# A nanobody against a putative Se/S carrier protein-like domain

The target is a putative Se/S carrier protein-like domain-containing protein from the Terrabacteria group, possibly just one domain of it. Its binding site spans a helix, a strand and nearby loops. All structures and binding effects here come from computed models of the complex, not from measurements.

Target: MLDGLFTFFASHHAIRADKTLRDAGMESALIAGPKELSPNCGTAVRFDFRERDRALALLATKHVEVDAVHPYTPRTDDWRERRPAWRRTRSR

Starting nanobody: QVQLVESGGGLVQAGGSLRLSCAASGFTSPIYGSYWYRQAPGKEREWVAAIMSSTGTTEYADSVKGRFTISRDNAKNTVYLQMNSLKPEDTAVYYCYVLASRSYWGQGTQVTVSA

This is the structural model for those sequences.
Amino acid sequence: MLDGLFTFFASHHAIRADKTLRDAGMESALIAGPKELSPNCGTAVRFDFRERDRALALLATKHVEVDAVHPYTPRTDDWRERRPAWRRTRSR
Amino acid sequence: QVQLVESGGGLVQAGGSLRLSCAASGFTSPIYGSYWYRQAPGKEREWVAAIMSSTGTTEYADSVKGRFTISRDNAKNTVYLQMNSLKPEDTAVYYCYVLASRSYWGQGTQVTVSA
């Protein structure tokens, strides 16, 4: 379960983090960074929170600077993506 | 309020040793990792060492492997960097960096290694 979140200072760190974890056989996912948790970068990485020490050790050796680590259980749908009809209605 | 207080820097002759400390206080969330970085005049900041809070796993930059040791005292919430066999090229400002629900940086402590 990808119940952890890494946030970053810049998107290139997020991309390198995702690649580094996948290359090591860990699951990860690039996502749009939740504004509350990822104020410095629009891209964040979901990962298995149980693997956090292994993940952080690998990222350190690859010179990936992580801004923050969070336990993260996202909602089953992205409410921002469900709002397109709402946005169109308000424009009318 | 979160504070990171570095200490232990100074002037030392080549071949000597120093021990840096980074005392952490005021954290309301778990600390996931602690790191030392350094920045020499005219150079970019570089990572030196890391220690992971849960397993105690350590990692080192190649330039310091075998000479530097990072450690943590959980009772004091303090991270140490033992620096042995110091060289003039180790001269830099050393920064403590703590990763939790966000990142925190210390103010830095100067290490100067003379020939």

Both chains are numbered sequentially, without an antibody numbering scheme. Substitutions are always in the binder.

## Binder loops across the helix and strand

Q: What does Leu99→His/Ser101→Asp in CDR3 do to the starting design?

A: It is predicted to weaken binding greatly, leaving no reliable pose. Leu99 nestles against target Leu56 and the Val66 to Val69 stretch, while Ser101 only grazes the strand. Polar histidine probably suits that largely nonpolar patch poorly, though the aspartate may also contribute.

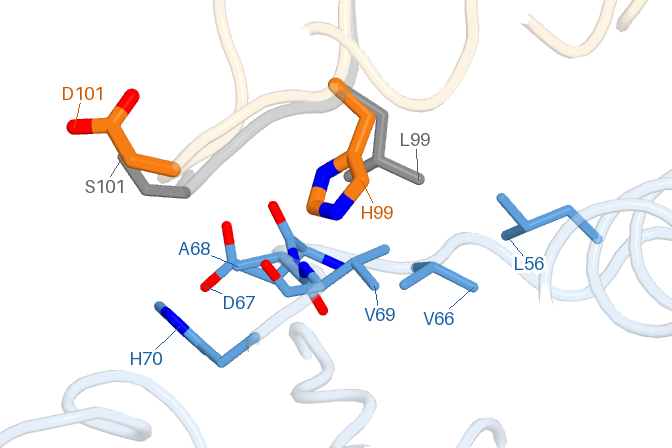
Leu99→His/Ser101→Asp overlaid on the earlier pose near target Leu56 and Val66 to His70, with old side chains gray, new ones orange and target residues blue. Only one of the repeated predictions is pictured each time, with dashes for its possible hydrogen bonds; some don't hold up in repeat predictions, and the text doesn't count them.

Q: How does Tyr32→Ile/Glu59→Met, spanning CDR1 and CDR2, fare?

A: This mutant ranks far lower and cannot be placed with confidence. Tyr32 rests on target Phe49, Arg52 and Val69, and Glu59 on target Ala57 and Thr61. Isoleucine may not fill the ring's space, but the two effects cannot be separated.

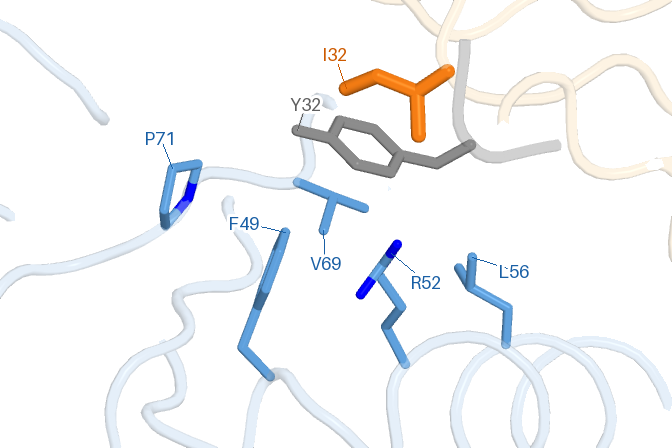
Tyr32→Ile with target Phe49, Arg52, Leu56, Val69 and Pro71.

Q: What follows from Tyr35→Phe, at the end of CDR1?

A: The predicted effect is strongly negative, with no dependable pose. Tyr35 only brushes target Leu56 and Ala60, so its contacts do not explain why removing the hydroxyl costs so much.

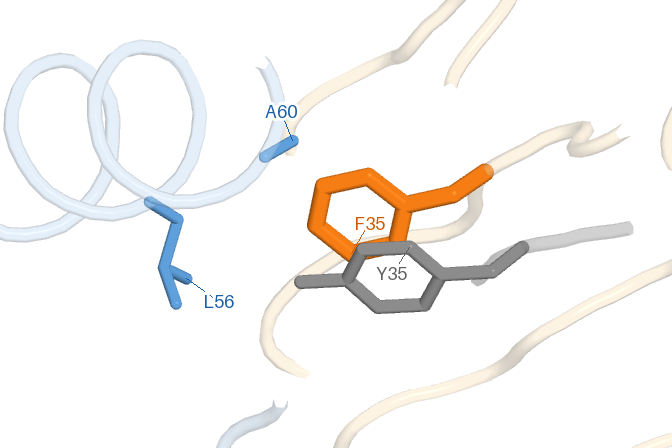
Tyr35→Phe beside target Leu56 and Ala60.

Q: What about Ser101→Tyr in CDR3?

A: It is expected to reduce affinity sharply. Serine lightly touches target Ala68, Val69 and His70, whereas tyrosine gives no credible pose. The ring may be hard to accommodate beside the strand.

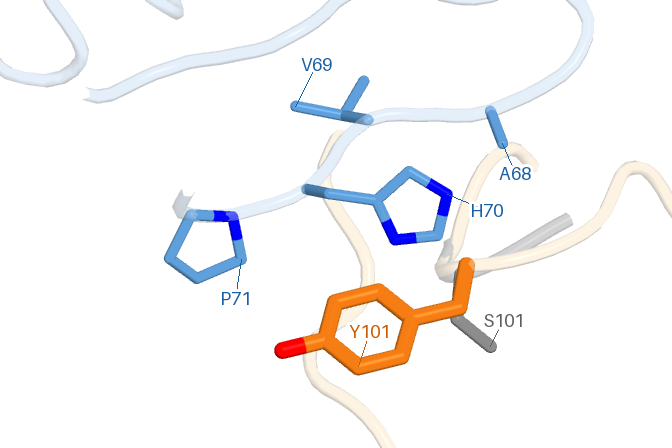
Ser101→Tyr overlaid on the earlier pose, with target Ala68 to Pro71.

## CDR1 and the CDR2 turn

Q: What does Ser34→Thr in CDR1 do?

A: It ranks higher and becomes the running best. Neither residue makes a consistent target contact, so any benefit is presumably indirect, perhaps because β-branched threonine steadies the binder's local structure.

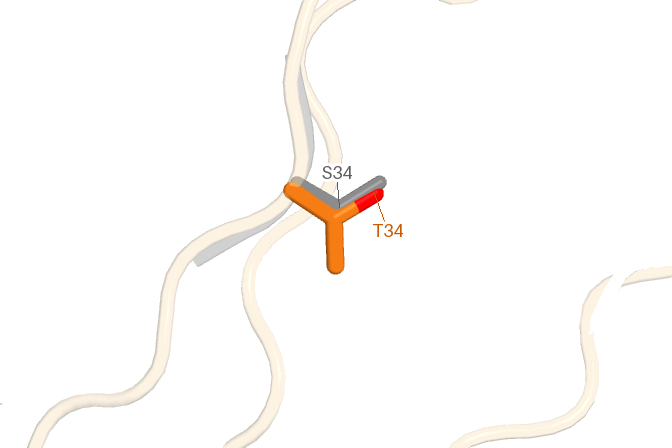
Ser34→Thr, with no target residue close enough to draw.

Q: With Thr34 in place, how does Ser54→Glu in CDR2 fare?

A: It is predicted to strengthen binding and is kept. The backbone hydrogen bond to target Asp53 remains, and glutamate adds a salt bridge to target Arg52. That attraction apparently outweighs repulsion from the nearby Asp53 carboxylate.

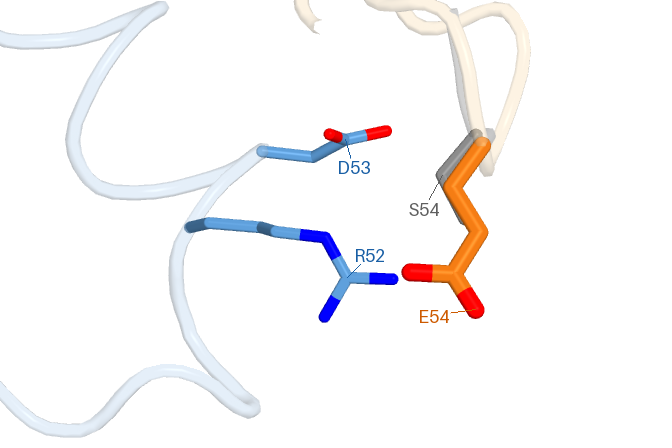
Ser54→Glu with target Arg52 and Asp53.

## CDR3 along the strand

Q: What does Arg102→Tyr do to the running best?

A: The mutant is predicted to bind far more weakly, and its placement is uncertain. Arg102 only skims target Asp67 and Ala68. Its positive charge may complement the aspartate, but such faint contact hardly explains the drop.

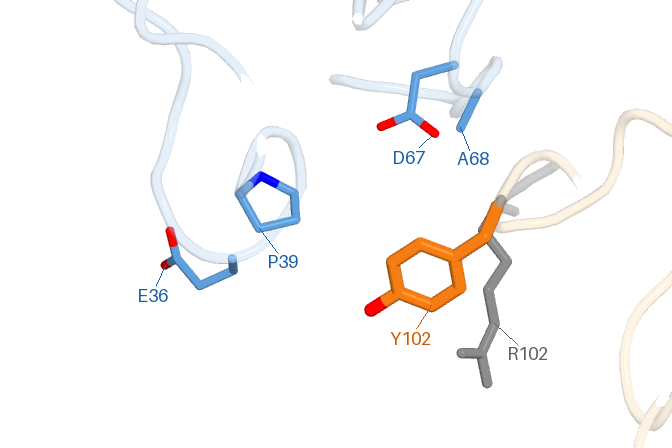
Arg102→Tyr with target Glu36, Pro39, Asp67 and Ala68.

Q: And Ser103→Tyr, one position along?

A: It ranks far lower, without a trustworthy pose. Ser103 sits against target Asp67, hydrogen bonding through both backbone and side chain. A bulky ring probably cannot reproduce the close approach of serine's small hydroxyl.

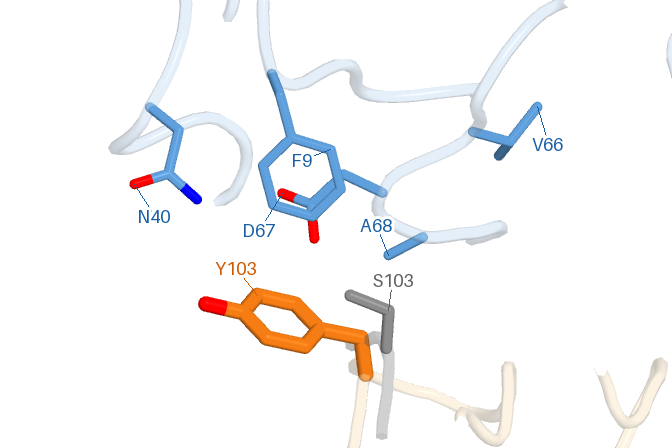
Ser103→Tyr with target Phe9, Asn40 and Val66 to Ala68.

Q: How does Gly33→Ala/Tyr97→Val, in CDR1 and CDR3, compare?

A: It is expected to enhance affinity, and both substitutions join the running best. Alanine lightly touches target Leu56, where glycine had no lasting contact. Valine gives up tyrosine's hydrogen bond to the target Val66 backbone. Meanwhile, binder Ser103 trades its hydrogen bond to the target Asp67 side chain for bonds to the backbone of Val66 and Asp67. Removing the ring may let CDR3 settle against the strand, but neither substitution can be credited alone.

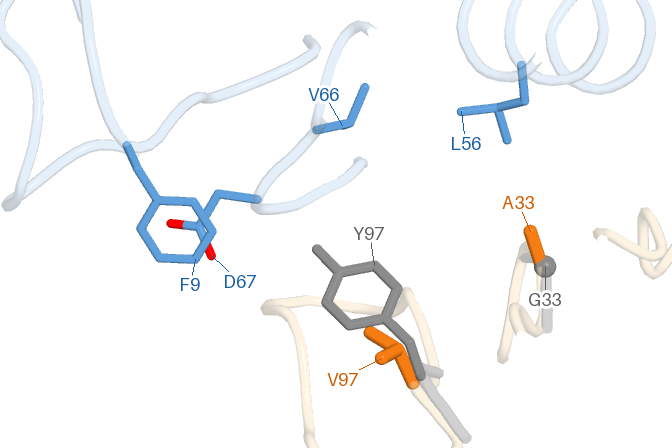
Gly33→Ala/Tyr97→Val with target Phe9, Leu56, Val66 and Asp67.

Q: On this background, what does Ser101→Trp do?

A: It is predicted to weaken binding. Tryptophan lies against target His70, replacing serine's glancing contacts. The added packing does not pay off, perhaps because the bulk strains the loop's fit.

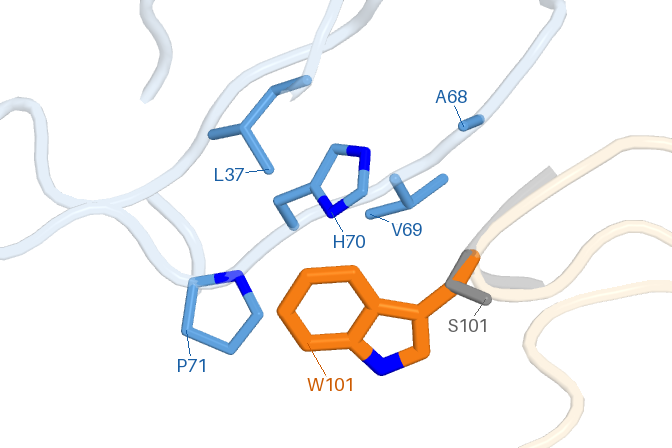
Ser101→Trp with target Leu37 and Ala68 to Pro71.

Q: What about Glu54→Gln/Ser101→Phe, in CDR2 and CDR3?

A: This mutant ranks lower. Glutamine keeps the backbone bond to target Asp53 and removes the charge repulsion, but exchanges the salt bridge to target Arg52 for a hydrogen bond. Phe101 meets target His70 and Pro71, and its backbone hydrogen bonds to His70. Either the lost charge or the added ring could be responsible.

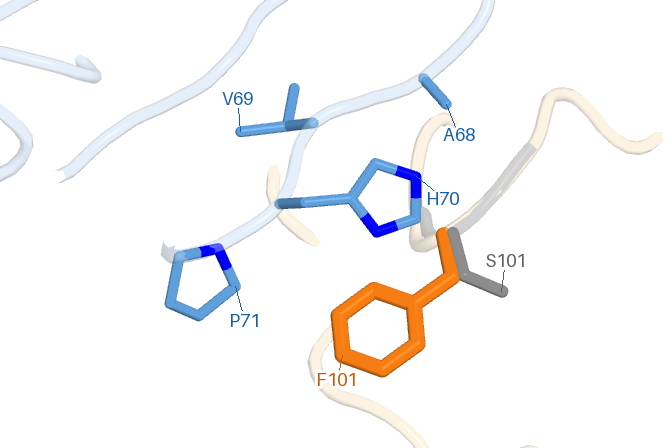
Ser101→Phe with target Ala68 to Pro71.

## Around the helix face

Q: What does Ala33→Glu in CDR1 do?

A: The predicted effect is heavily negative, and no convincing pose remains. Alanine just reaches target Leu56. Glutamate would probably crowd this spot and bury a charge beside a nonpolar side chain.

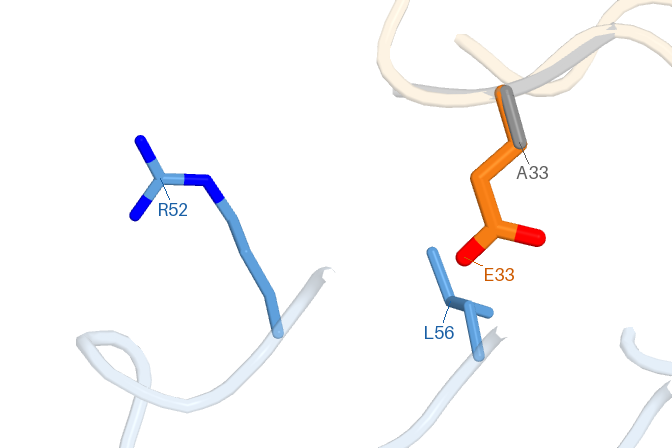
Ala33→Glu overlaid on the earlier pose, with target Arg52 and Leu56.

Q: How does Tyr32→Leu/Met52→Arg, in CDR1 and CDR2, fare?

A: It ranks far lower, with an unreliable pose. It removes the ring resting on target Phe49, Arg52 and Val69, along with the methionine lying across target Asp53, Leu56 and Ala57. Arginine could in principle pair with Asp53, but may sit badly over the nonpolar residues. Either substitution could explain the result.

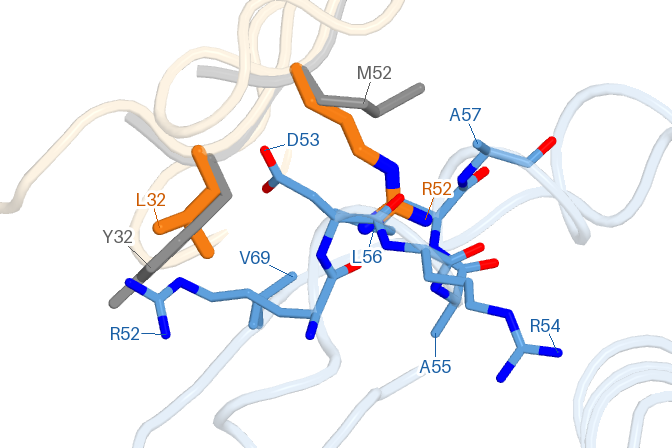
Tyr32→Leu/Met52→Arg overlaid on the earlier pose, with target Arg52 to Ala57 and Val69.

Q: What follows from Met52→Lys/Ala100→Asp, in CDR2 and CDR3?

A: The mutant is predicted to bind much more weakly and has no well-defined placement. Lysine replaces methionine's neutral packing with a charge. Ala100 pairs backbone to backbone with target Val69, and aspartate might disturb that pairing. Their separate costs are unknown.

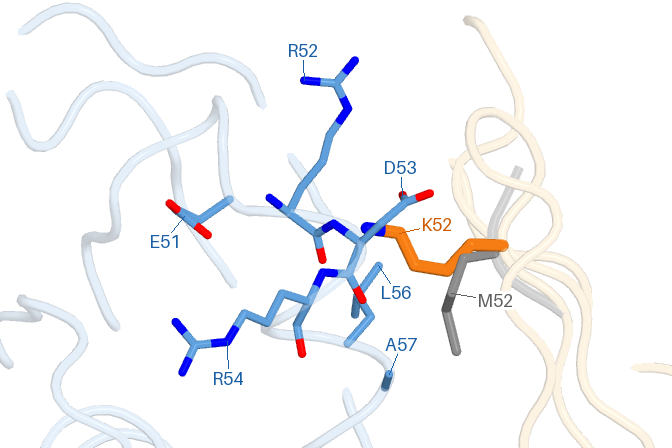
Met52→Lys overlaid on the earlier pose, with target Glu51 to Arg54, Leu56 and Ala57.

Q: And Met52→Val/Leu99→Gly, in the same two loops?

A: It is expected to reduce affinity greatly, leaving the pose in doubt. Both original side chains press on target Leu56. Shortening them together probably hollows out the interface, and glycine may also loosen CDR3.

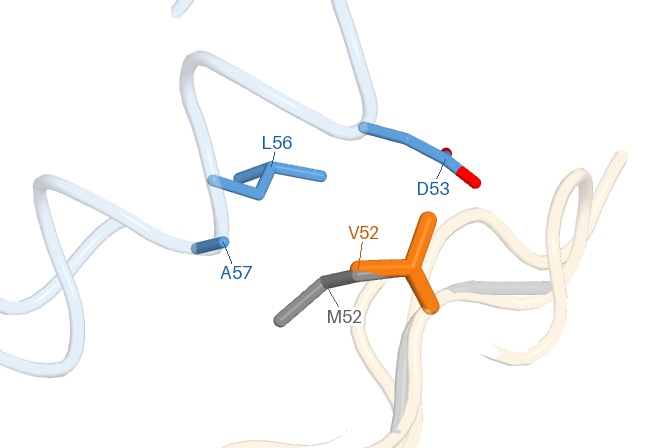
Met52→Val overlaid on the earlier pose, with target Asp53, Leu56 and Ala57.

Q: What does Tyr32→Phe in CDR1 do?

A: It ranks far lower. Phenylalanine still rests on target Phe49, Arg52 and Val69, so the contacts leave the drop unexplained. The hydroxyl, also absent from the isoleucine and leucine mutants, seems to matter.

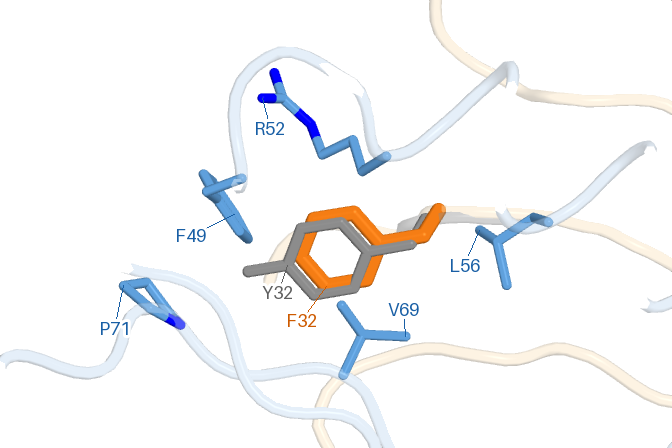
Tyr32→Phe with target Phe49, Arg52, Leu56, Val69 and Pro71.

Q: How does Thr55→Phe in CDR2 compare?

A: It is predicted to weaken binding severely. Threonine fits against target Asp53, hydrogen bonding through its backbone and hydroxyl, whereas phenylalanine keeps no stable target contact. A small hydrogen-bond donor likely suits this carboxylate better than a nonpolar ring.

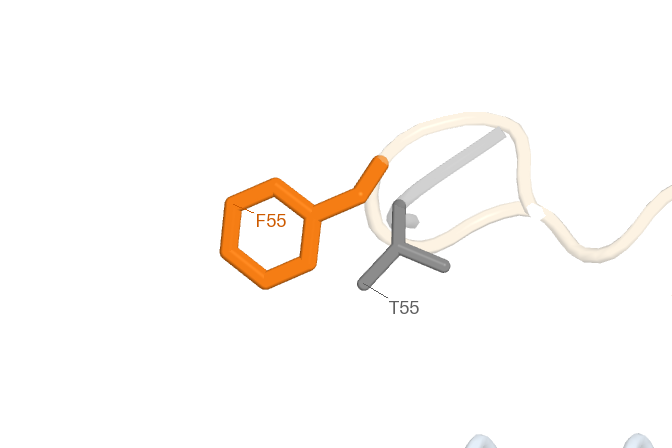
Thr55→Phe with the old binder overlaid on the new pose and no target residue close enough to draw.

## The whole interface

The best design carries Gly33→Ala/Ser34→Thr/Ser54→Glu/Tyr97→Val. It ranks far higher than the start, and its interface is modelled with confidence.

Final nanobody: QVQLVESGGGLVQAGGSLRLSCAASGFTSPIYATYWYRQAPGKEREWVAAIMSETGTTEYADSVKGRFTISRDNAKNTVYLQMNSLKPEDTAVYYCVVLASRSYWGQGTQVTVSA

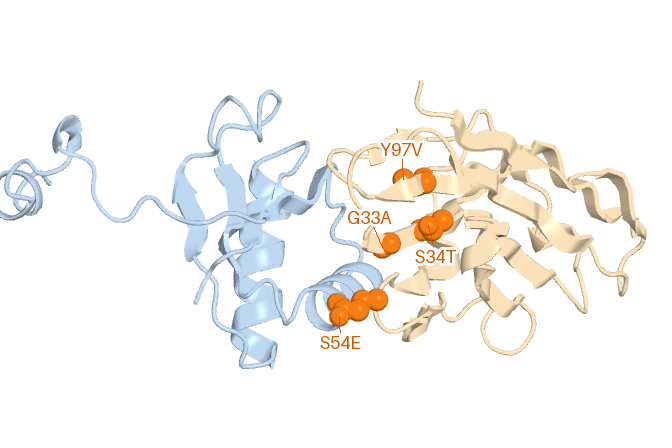
The final complex, with the target pale blue, the binder pale orange and side chains that differ from the start shown as orange spheres.

On the target's helix, the predictions favor nonpolar cover for Leu56 from binder Met52 and Leu99, although these were only changed in pairs. They favor Glu54 to pair with target Arg52, and Thr55 to hydrogen bond with target Asp53. Binder Trp47 and Glu59 cover the helix's far end around target Thr61, while Tyr32, hydroxyl included, suits the patch at target Phe49, Arg52 and Val69.

Along the strand, the predictions favor close backbone pairing, with binder Ala100 against target Val69 and a small, polar Ser103 against target Val66 and Asp67. Elsewhere in the binder, they support Thr34, Ala33 together with Val97, and keeping Tyr35 and Arg102 despite their faint contacts. They argue against aromatic rings at binder positions 55 and 101 to 103, and against charged or shortened side chains facing target Leu56.